User: I want to learn what is predicted to make an antibody Fv a better binder for one particular target, an RNA-binding protein from Bacteroidota. The sequence may be only one domain of it.
Target: MKSKIRKFEPQSVSKVLDEIIQSKALNNGITNARINELWFKLMGNNIFNYTEKISLKGKTLFVSLNNAALREELNYGKERIKKMINDQLGKETIGKVVLC
Starting Fv, heavy chain (HC) then light chain (LC): VH: DVQLQESGPSLVKPSQTLSLTCSVTGDPDRILWLSWIRKFPGNRLEYMGFVTLSGRATYNPSLKSRISITRDTSKNQYYLDLNSVTTEDTATYYCANYNLDYWGQGTLVTVSA VL: DIVLTQSPATLSVTPGNSVSLSCRASQSIRSLLHWYQQKSHESPRLLIKYASSLESGIPSRFSGSGSGTDFTLSINSVETEDFGMYFCQQSKSYPVTFGGGTKLEIK

Predicted starting complex, target first:
């Protein structure tokens, strides 16, 4: 019998794309795709339309917004945003929210 | 968990100002921004507007300058004022969080001479 | 404003049967449609977000489908606790608007 010892599952094109997307930032099984979906569901379409980029790096959630007035307004509520997201994740996944 | 409760008069005369309070208890930090919605007789729902934590409000254009939504974060209270009411403003008034996934019980306000 | 038209206005069903409720938008709202249930003397309860995403704690007999202008709420094997009003709501454009409702009643 000939076999190569490989630890990887066979990869599909979709899985390769997922790995490329995830190479930007990963945290304890939370992907950028999952955090983007959660942001959209919690904040709604209006806030999402002004969101350029969202990523979780370590325990810090970075949210890039292309509207200065909205960024300032959400900054008043960043502790509440942290609580809302953590409640959905079921644990203290987010330690800090940075609006930039 | 979070609880929302509307309070205020149940009867208001035409031309007066309708004033309601929404009190947030339990875990008020789960409310980012607060909305007011009303349900008319006949089950028509109308979104009235919302207010942010900084006090900035956005209103349904249909209510124009008759509406004011304000808040007092130290009391975890939000306020609705609707000026110059008519019998057509008779409705059940609700407060809810911005995304409309947490609603108060509602309070019926009748506008009648 | 985006007009949401719900049909039928009233739907009579025997418990155990399945039903579908329709919501049509006056213009495309993509998937930014949400479904609420309201029983007598209660506040609206969110069932479905974004056309098809079932809210936590909502029984799996509820499901939503559609995109663009045509949306459907389905209740598989209706139970007696399901009778009441159902509203759709769009979040594509401000102000957010609601459909006129469908009353689900016992046959």
């Amino acid at each position: 019998m000939k076999s190569k010892i490989r630890k990887f599952e066979p990869q599909s094109v979709s899985k390769v794309l997922d790995e490329i997307i995830q190479s930007k930032a990963l945290n304890n099984g939370i992907t950028n795709a999952r955090i983007n979906e959660l942001w959209f569901k919690l904040m709604g379409n209006n806030i999402f339309n002004y969101t350029e980029k969202i990523s979780l790096k370590g325990k810090t959630l970075f949210v890039s917004l292309n509207n200065a007035a909205l960024r300032e307004e959400l900054n008043y509520g960043k502790e509440r945003i942290k609580k809302m997201i953590n409640d959905q994740l079921g644990k203290e996944t987010i330690g800090k929210v940075v609006l930039c | 968990d979070v609880q929302l409760q509307e309070s205020g008069p149940s009867l208001v005369k035409p031309s007066q100002t309708l004033s309601l309070t929404c009190s947030v208890t339990g875990d008020p930090d789960r409310i980012l921004w607060l909305s007011w919605i009303r349900k008319f007789p006949g089950n028509r729902l109308e979104y009235m507007g919302f207010v942010t934590l900084s006090g900035r409000a956005t209103y349904n254009p249909s209510l124009k300058s008759r509406i004011s939504i304000t808040r007092d974060t130290s009391k975890n209270q939000y306020y609705l004022d609707l000026n110059s009411v008519t019998t057509e403003d008779t409705a059940t008034y609700y407060c809810a969080n911005y995304n409309l996934d947490y609603w108060g019980q509602g309070t019926l306000v009748t506008v009648s001479a | 404003d985006i007009v949401l038209t719900q049909s039928p206005a009233t739907l009579s069903v025997t418990p155990g049967n399945s039903v579908s409720l329709s919501c049509r938008a006056s213009q495309s709202i993509r998937s930014l449609l949400h479904w609420y249930q309201q029983k007598s003397h209660e506040s609206p309860r969110l069932l479905i977000k974004y056309a098809s995403s079932l809210e936590s704690g909502i029984p799996s007999r509820f499901s939503g489908s559609g995109s663009g202008t045509d949306f459907t709420l389905s209740i598989n094997s209706v139970e007696t606790e399901d009778f009441g009003m159902y509203f759709c709501q769009q979040s594509k454009s401000y102000p957010v608007t609601f459909g006129g409702g469908t009353k689900l009643e016992i046959k």
How does the starting design sit on the target?

Advisor: All the structures here, and every verdict on binding, are computed; none comes from an experiment. Residues are numbered sequentially along each chain.

The modelled site is mostly helical, with greasy residues next to charged ones. HC W33 lies against the target's I47, L70, E73 and L74, and HC L32 against M43 and G77. HC T52 and S54 hydrogen-bond to E73, while HC L53 covers Y76 and R80. At the charged end, HC D27 pairs with K83, HC D29 with R80, and HC R30 with D87. The backbones of HC P28 and I31 also hydrogen-bond to R80. On the other side, HC N99 reaches the backbone of L42, LC L32 and Y50 cover F40, and LC R30 hydrogen-bonds to N45.

User: Round 1 is HC N99L, which swaps a polar CDR-H3 side chain for a greasy one. What happens?

Advisor: Predicted binding is about unchanged, so the starting design stays the running best. N99's side chain gives up its hydrogen bond to the backbone of L42, and L99 packs against the target's M43 and G44 instead. One plausible reading is that the greasy contact roughly pays for the lost polar one.

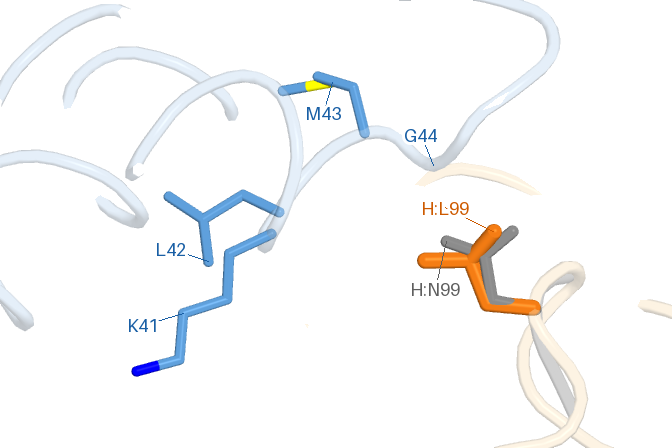
Close-up of HC N99L, with the old side chain in gray, the new one in orange and the target's K41, L42, M43 and G44 in blue. These views use one predicted model apiece and draw its polar contacts as dashes; the text goes by what most predictions agree on, which may be fewer bonds.

User: Round 2 goes back to N99 and tries HC S54R in CDR-H2, near the target's E73. Does the longer, positive side chain matter?

Advisor: On its own, it leaves predicted binding much where it was, and the mutation isn't carried forward. S54 hydrogen-bonds to E73 and touches Y76. R54 still covers both and forms a salt bridge with E73, but HC L53's backbone hydrogen bond to E73 disappears. The new charge pairing may simply be offset by losses nearby.

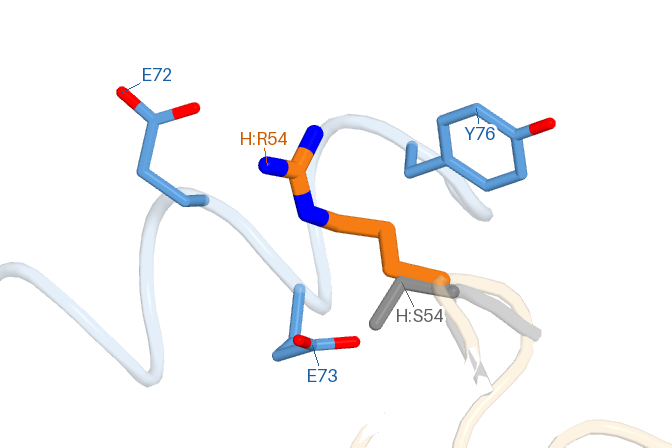
Close-up of HC S54R beside the target's E72, E73 and Y76.

User: Round 3 changes the neighbor, HC L53K. How does a lysine do there?

Advisor: It is a far poorer predicted binder, and the running best stands. L53 lies against the target's Y76 and R80, and its backbone hydrogen-bonds to E73. With K53 the model no longer settles on a reliable way of docking, so there are no new contacts to read. A likely problem is the lysine's positive charge arriving next to R80, which is positive too.

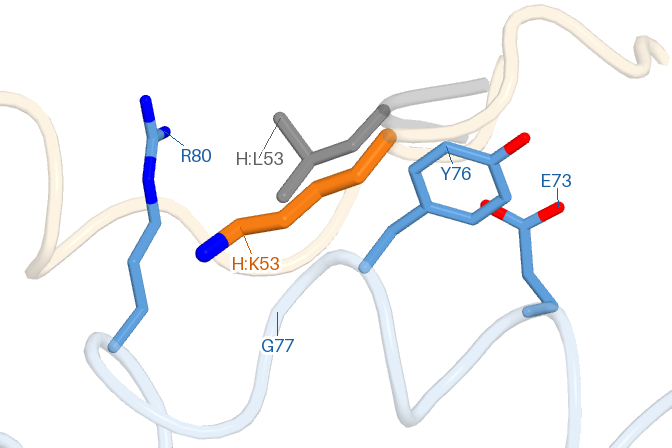
Close-up of HC L53K with the target's E73, Y76, G77 and R80.

User: Round 4 pairs a mutation in each chain: HC Y98E/LC Y50F. What do the two do together?

Advisor: Together they are expected to hurt badly, and neither is kept. HC Y98 has only slight contact with the target's M43, N46 and I47. LC Y50 packs on F40 and K41, and its side chain hydrogen-bonds to F40's backbone. Phenylalanine lacks the hydroxyl needed for that bond, and glutamate brings a charge close to greasy M43 and I47. Either could be to blame; the round can't separate them, and the docking can't be trusted.

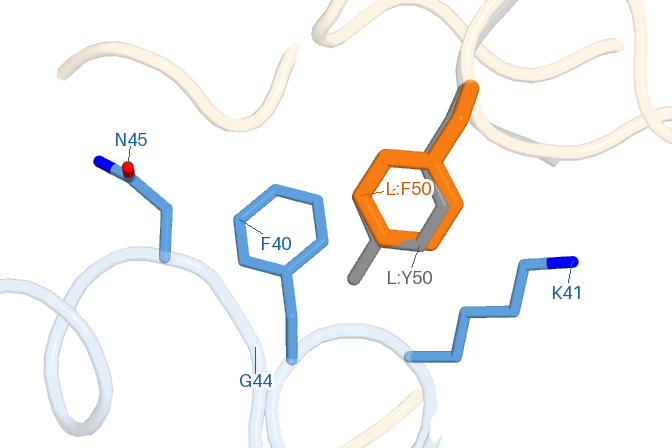
Close-up of LC Y50F with the target's F40, K41, G44 and N45.

User: Round 5 turns to CDR-H1 with HC D29E/R30Q. One keeps its negative charge and the other loses its positive one. Does that register?

Advisor: Hardly: predicted binding comes out level with the running best, which stays as it is. D29's salt bridge with the target's R80 is gone, though E29 still packs on R80 and K83. R30's salt bridge with D87 becomes a hydrogen bond from Q30. These charge pairs, then, may not be essential.

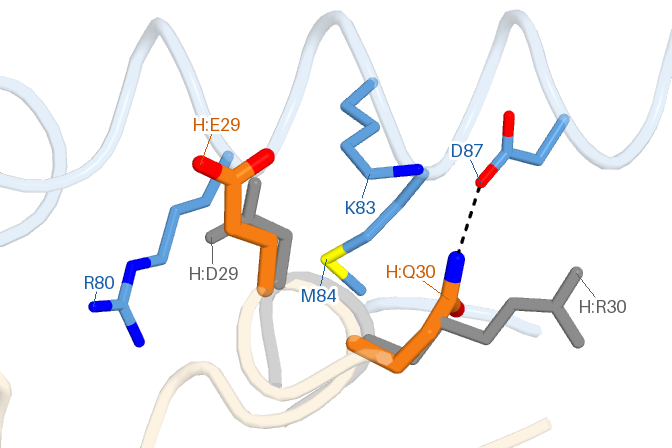
Close-up of HC D29E and R30Q with the target's R80, K83, M84 and D87.

User: Round 6 makes three heavy-chain mutations at once, HC D27K/L32Q/L53Y. How does the set fare?

Advisor: The set is predicted to diminish binding severely, so all three are dropped. D27 pairs with the target's K83, L32 packs on M43 and G77, and L53 sits against Y76 and R80. No dependable docking is modelled for the variant. Lysine at 27 would put like charges together at K83, and glutamine at 32 would set a polar group against M43, but blame can't be divided among the three.

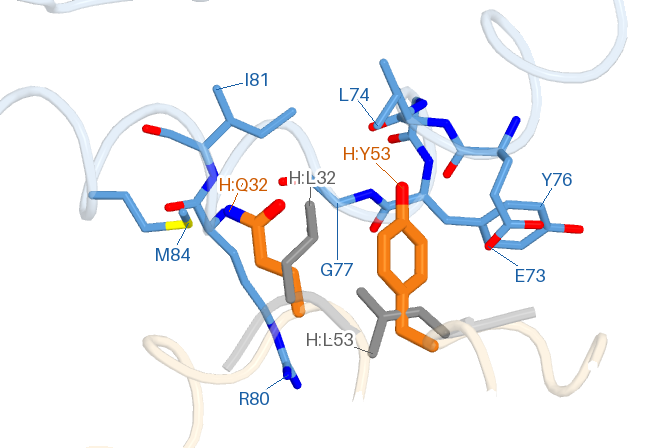
Close-up of HC L32Q and L53Y with the target's E73, L74, N75, Y76, G77, R80, I81 and M84.

User: Round 7 brings back HC S54R, now with a second heavy-chain mutation and one in the light chain: HC S54R/D101E/LC L32F. Does the company change anything?

Advisor: Yes, predicted binding is improved, and all three mutations enter the running best. R54 now forms salt bridges with both E72 and E73 of the target and packs on Y76, and HC R56 comes to rest on E73. E101 only grazes K41, where D101 had no steady partner. F32 keeps L32's contact with N45 but not the one with F40. Since S54R alone changed nothing, the gain belongs to the set, or to a member not tested singly.

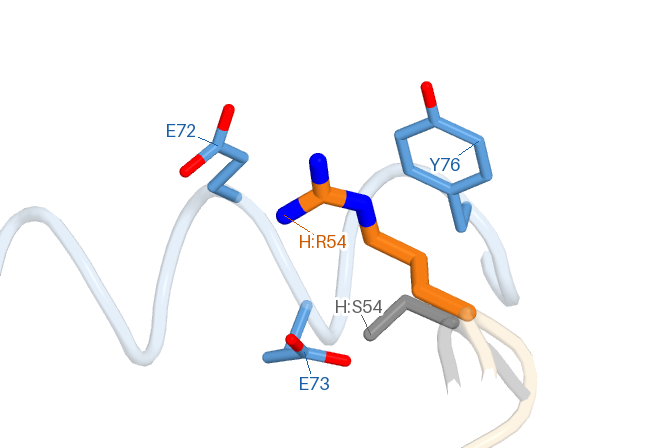
Close-up of HC S54R, one of the three mutations, with the target's E72, E73 and Y76.

User: Round 8 builds on that with HC D29G, removing the side chain that pairs with R80. Is that a loss?

Advisor: No, this is a better predicted binder, and G29 is carried forward. D29 had a salt bridge with the target's R80 and packed on K83; G29 makes only light contact there. Elsewhere, HC N99 also reaches the backbone of M43, and the backbone of LC S91 hydrogen-bonds to N46. Those gains may compensate, but the local contacts alone don't explain the improvement.

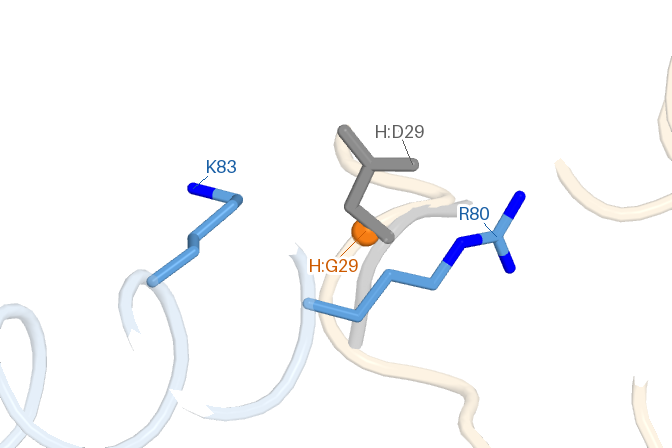
Close-up of HC D29G with the target's R80 and K83.

User: Round 9 returns to HC N99L, joined by a mutation in CDR-H2 and one in the light chain: HC T52N/N99L/LC Y50Q. What now?

Advisor: Predicted binding is greatly reduced, and none of the three is retained. T52 hydrogen-bonds to the target's E73, N99 to the backbone of L42 and M43, and Y50 packs on F40 and N45 while bonding to N45's backbone. The variant has no trustworthy docking. N99L alone was neutral in the starting design, so T52N or Y50Q is the likelier suspect; glutamine, for one, lacks tyrosine's aromatic ring.

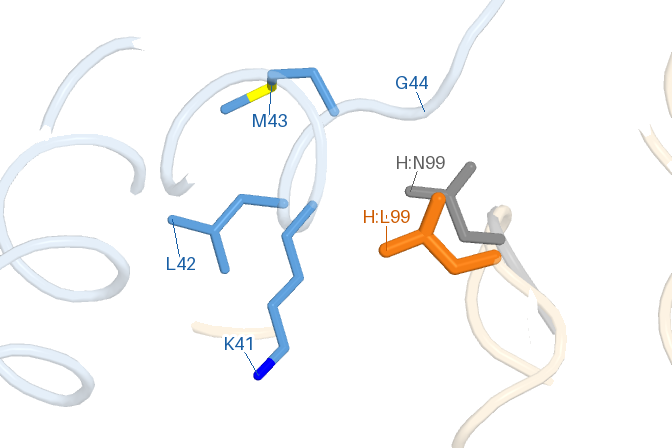
Close-up of HC N99L, one of the three mutations, with the target's K41, L42, M43 and G44.

User: Round 10 is a single light-chain mutation, LC S91A, in CDR-L3. How much does one hydroxyl count for?

Advisor: Enough to make a poorer predicted binder, so S91 remains. Its backbone hydrogen-bonds to the target's N45 and N46, and its side chain also bonds to N45. A91 only brushes N45, and LC Y50 loses its contacts with N45 as well. Alanine has no hydroxyl to offer that asparagine, which probably loosens this edge.

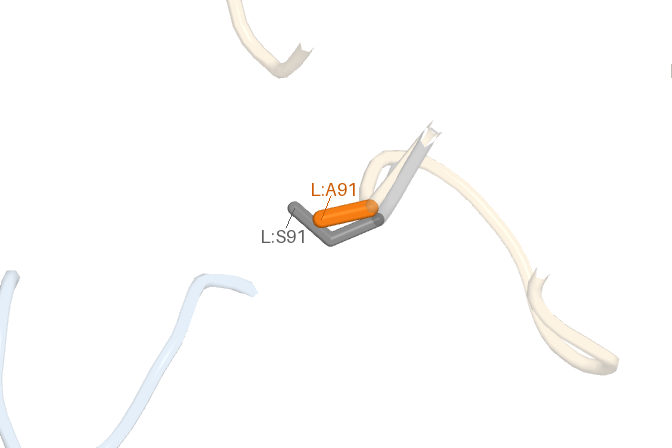
Close-up of LC S91A, old side chain and new, with no target residue near enough to be drawn.

User: Round 11 reverses the charge in CDR-H2 with HC R54D. What does the model say?

Advisor: It says the mutation should hurt a great deal, and R54 stays. In the running best R54 has a salt bridge with the target's E72 and packs on E73 and Y76. D54 leaves no docking the model can vouch for. The simplest reason is repulsion: an aspartate here would face two glutamates.

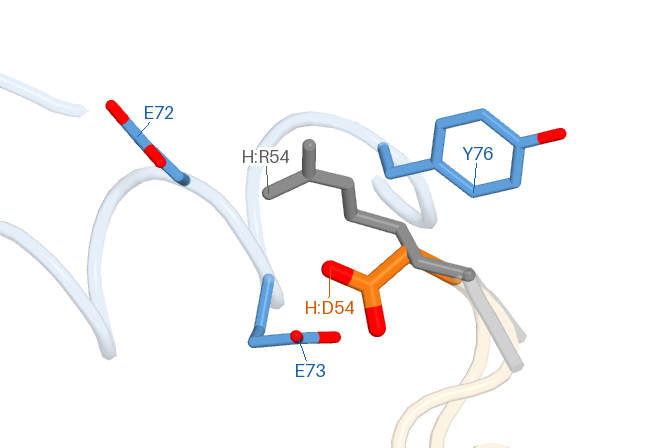
Close-up of HC R54D with the target's E72, E73 and Y76.

User: Round 12 combines HC R30S/N99L, trading a charge for a small polar group and asparagine for leucine. Any effect?

Advisor: The pair is predicted to boost binding, and both mutations join the running best. R30's salt bridge with the target's D87 is lost, and S30 only skims K83, M84 and D87. N99's hydrogen bonds to the backbone of L42 and M43 give way to L99 packing on M43 and G44. Leucine suits greasy M43, but N99L was neutral by itself earlier and R30S hasn't been tried alone, so the credit is shared.

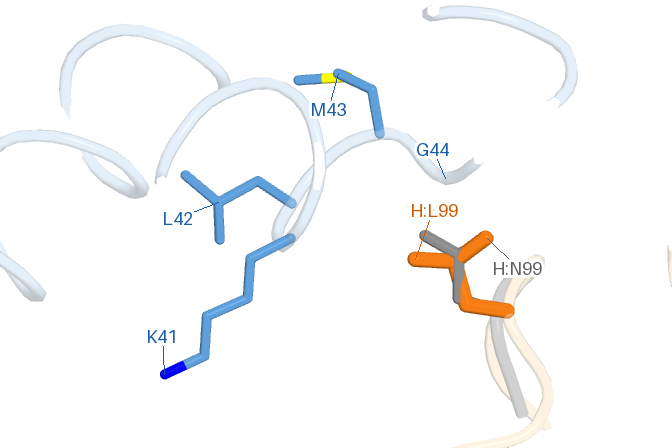
Close-up of HC N99L, one of the two mutations, with the target's K41, L42, M43 and G44.

User: Round 13 reshapes three contact residues without adding charge: HC L32V/L53F/LC S91T. Are such mild swaps tolerated?

Advisor: Not as a group: it is a much poorer predicted binder, and the running best is kept. L32 now packs on the target's M43 and I81, L53 on Y76 and R80, and S91 bonds to N45 and N46. The variant's docking is too uncertain to interpret. All three replacements differ in size from the originals, so a poorer fit is possible, though no one of them can be singled out.

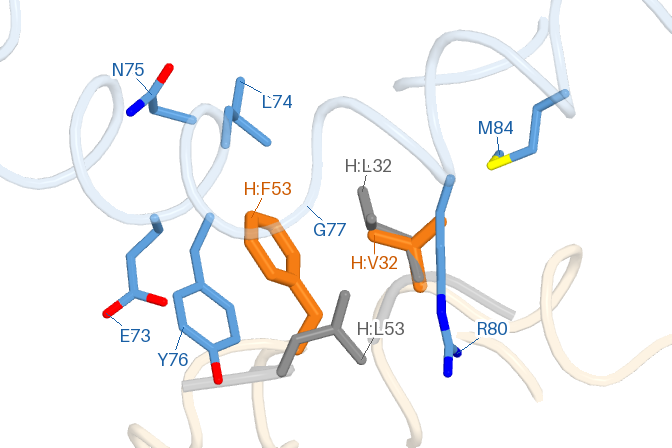
Close-up of HC L32V and L53F with the target's E73, L74, N75, Y76, G77, R80 and M84.

User: Round 14 tests HC T52P alone. What becomes of the contact with E73?

Advisor: It can't be counted on any more, and predicted binding falls steeply; T52 stays. T52 both hydrogen-bonds to the target's E73 and packs on it. Proline has no hydroxyl to replace that polar contact, which probably contributes, and the model finds no convincing docking.

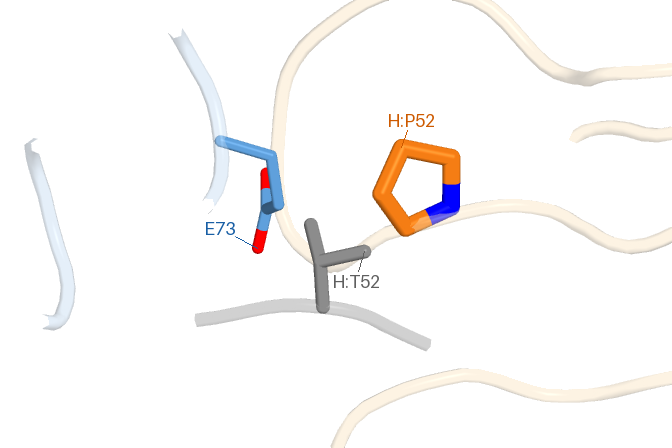
Close-up of HC T52P with the target's E73.

User: Round 15 is HC L53S/R54Y/LC F32P, altering two CDR-H2 neighbors and a light-chain aromatic. What is the result?

Advisor: The trio is expected to hurt binding heavily, and nothing is carried over. L53 covers the target's Y76 and R80, R54 pairs with E72, and F32 packs on N45. Serine gives up greasy surface, tyrosine the positive charge, and proline the aromatic ring. Any of these might matter, and without a reliable docking they can't be ranked.

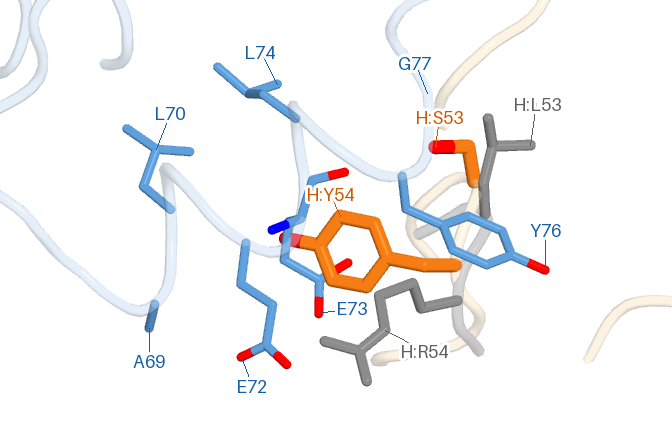
Close-up of HC L53S and R54Y with the target's A69, L70, E72, E73, L74, Y76 and G77.

User: Round 16 is HC S30V. Does this spot care whether the side chain is polar or greasy?

Advisor: Apparently not: predicted binding is about the same for the two versions, and S30 remains in the running best. Both S30 and V30 make only light contact with the target's K83, M84 and D87, so there is little for the swap to alter.

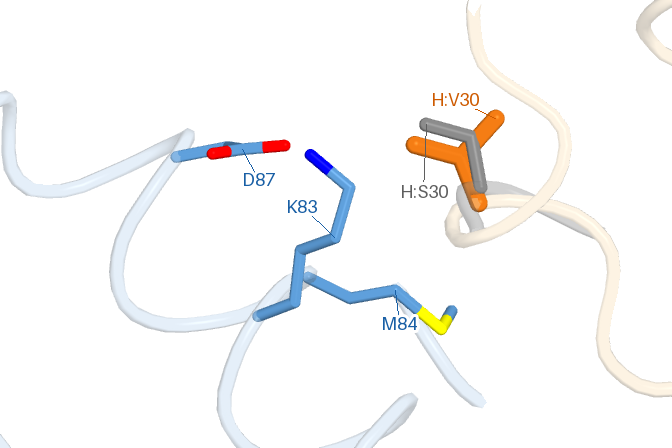
Close-up of HC S30V with the target's K83, M84 and D87.

User: Round 17 is HC G29D/L32Y. It restores the aspartate at 29 and enlarges 32. Do the extra contacts help?

Advisor: They don't; predicted binding is sharply reduced, and the running best is unchanged. D29 regains its salt bridge with the target's R80, and Y32 packs on M43, L74, G77, R80, I81 and M84, more broadly than L32 did. HC R56, however, loses its salt bridge with E73. That loss may contribute, but the contacts don't account for so large a drop.

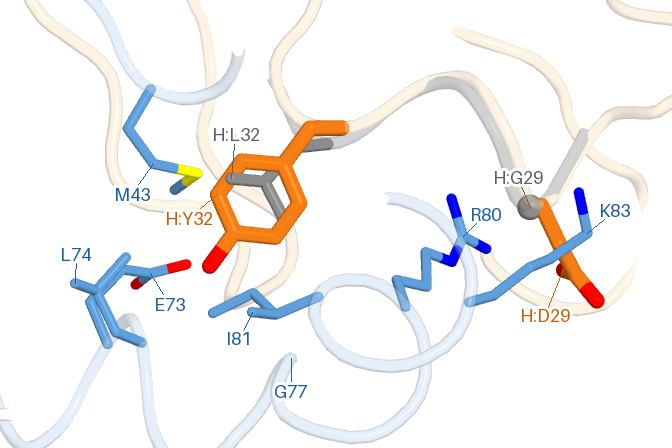
Close-up of HC G29D and L32Y with the target's M43, E73, L74, G77, R80, I81 and K83.

User: Which design is the overall best, then?

Advisor: It is the one from round 12, carrying HC D29G/R30S/S54R/N99L/D101E and LC L32F. It is a far better predicted binder than the start, with a confidently modelled interface.
Final design: VH: DVQLQESGPSLVKPSQTLSLTCSVTGDPGSILWLSWIRKFPGNRLEYMGFVTLRGRATYNPSLKSRISITRDTSKNQYYLDLNSVTTEDTATYYCANYLLEYWGQGTLVTVSA VL: DIVLTQSPATLSVTPGNSVSLSCRASQSIRSFLHWYQQKSHESPRLLIKYASSLESGIPSRFSGSGSGTDFTLSINSVETEDFGMYFCQQSKSYPVTFGGGTKLEIK

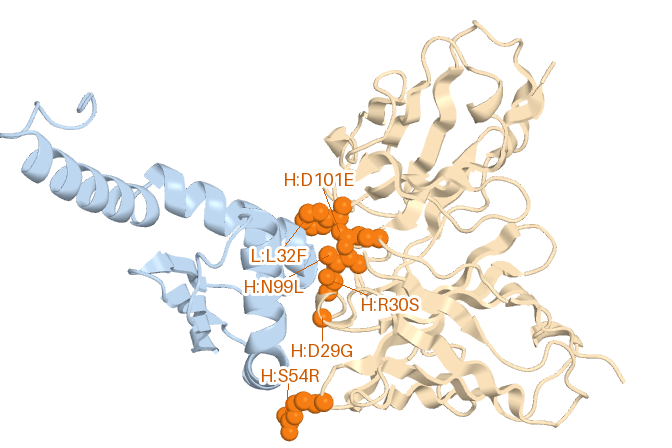
The whole final complex, target in pale blue and binder in pale orange, with the side chains that differ from the start as orange spheres.

User: What does this target want from a binder?

Advisor: The predictions favor a greasy center flanked by well-matched charges. HC W33, never varied, packs on the target's I47, L70 and L74. HC L32 and L53 are best left as leucine: lysine at 53 fails alone, and every other replacement at either position fails, though always in company.

Facing E72 and E73, keep HC T52 and a positive residue at HC 54. Proline at 52 and aspartate at 54 each fail alone, while arginine at 54 helps only as part of a set. HC R56, also untested, pairs with E73. HC D27 suits K83; its one replacement, lysine, fails within a triple.

HC 29 and 30 need no charge. Glycine at 29 is favored, and 30 accepts small polar or greasy side chains. Leucine at HC 99 is neutral alone and part of a winning pair.

In the light chain, keep S91 for N45 and N46, since alanine there is predicted to be worse. Keep Y50 too, and an aromatic at 32, with less certainty because those positions changed only in combinations. Above all, avoid negative charge near E72 and E73, positive charge near R80, and the assumption that more contacts mean better predicted binding.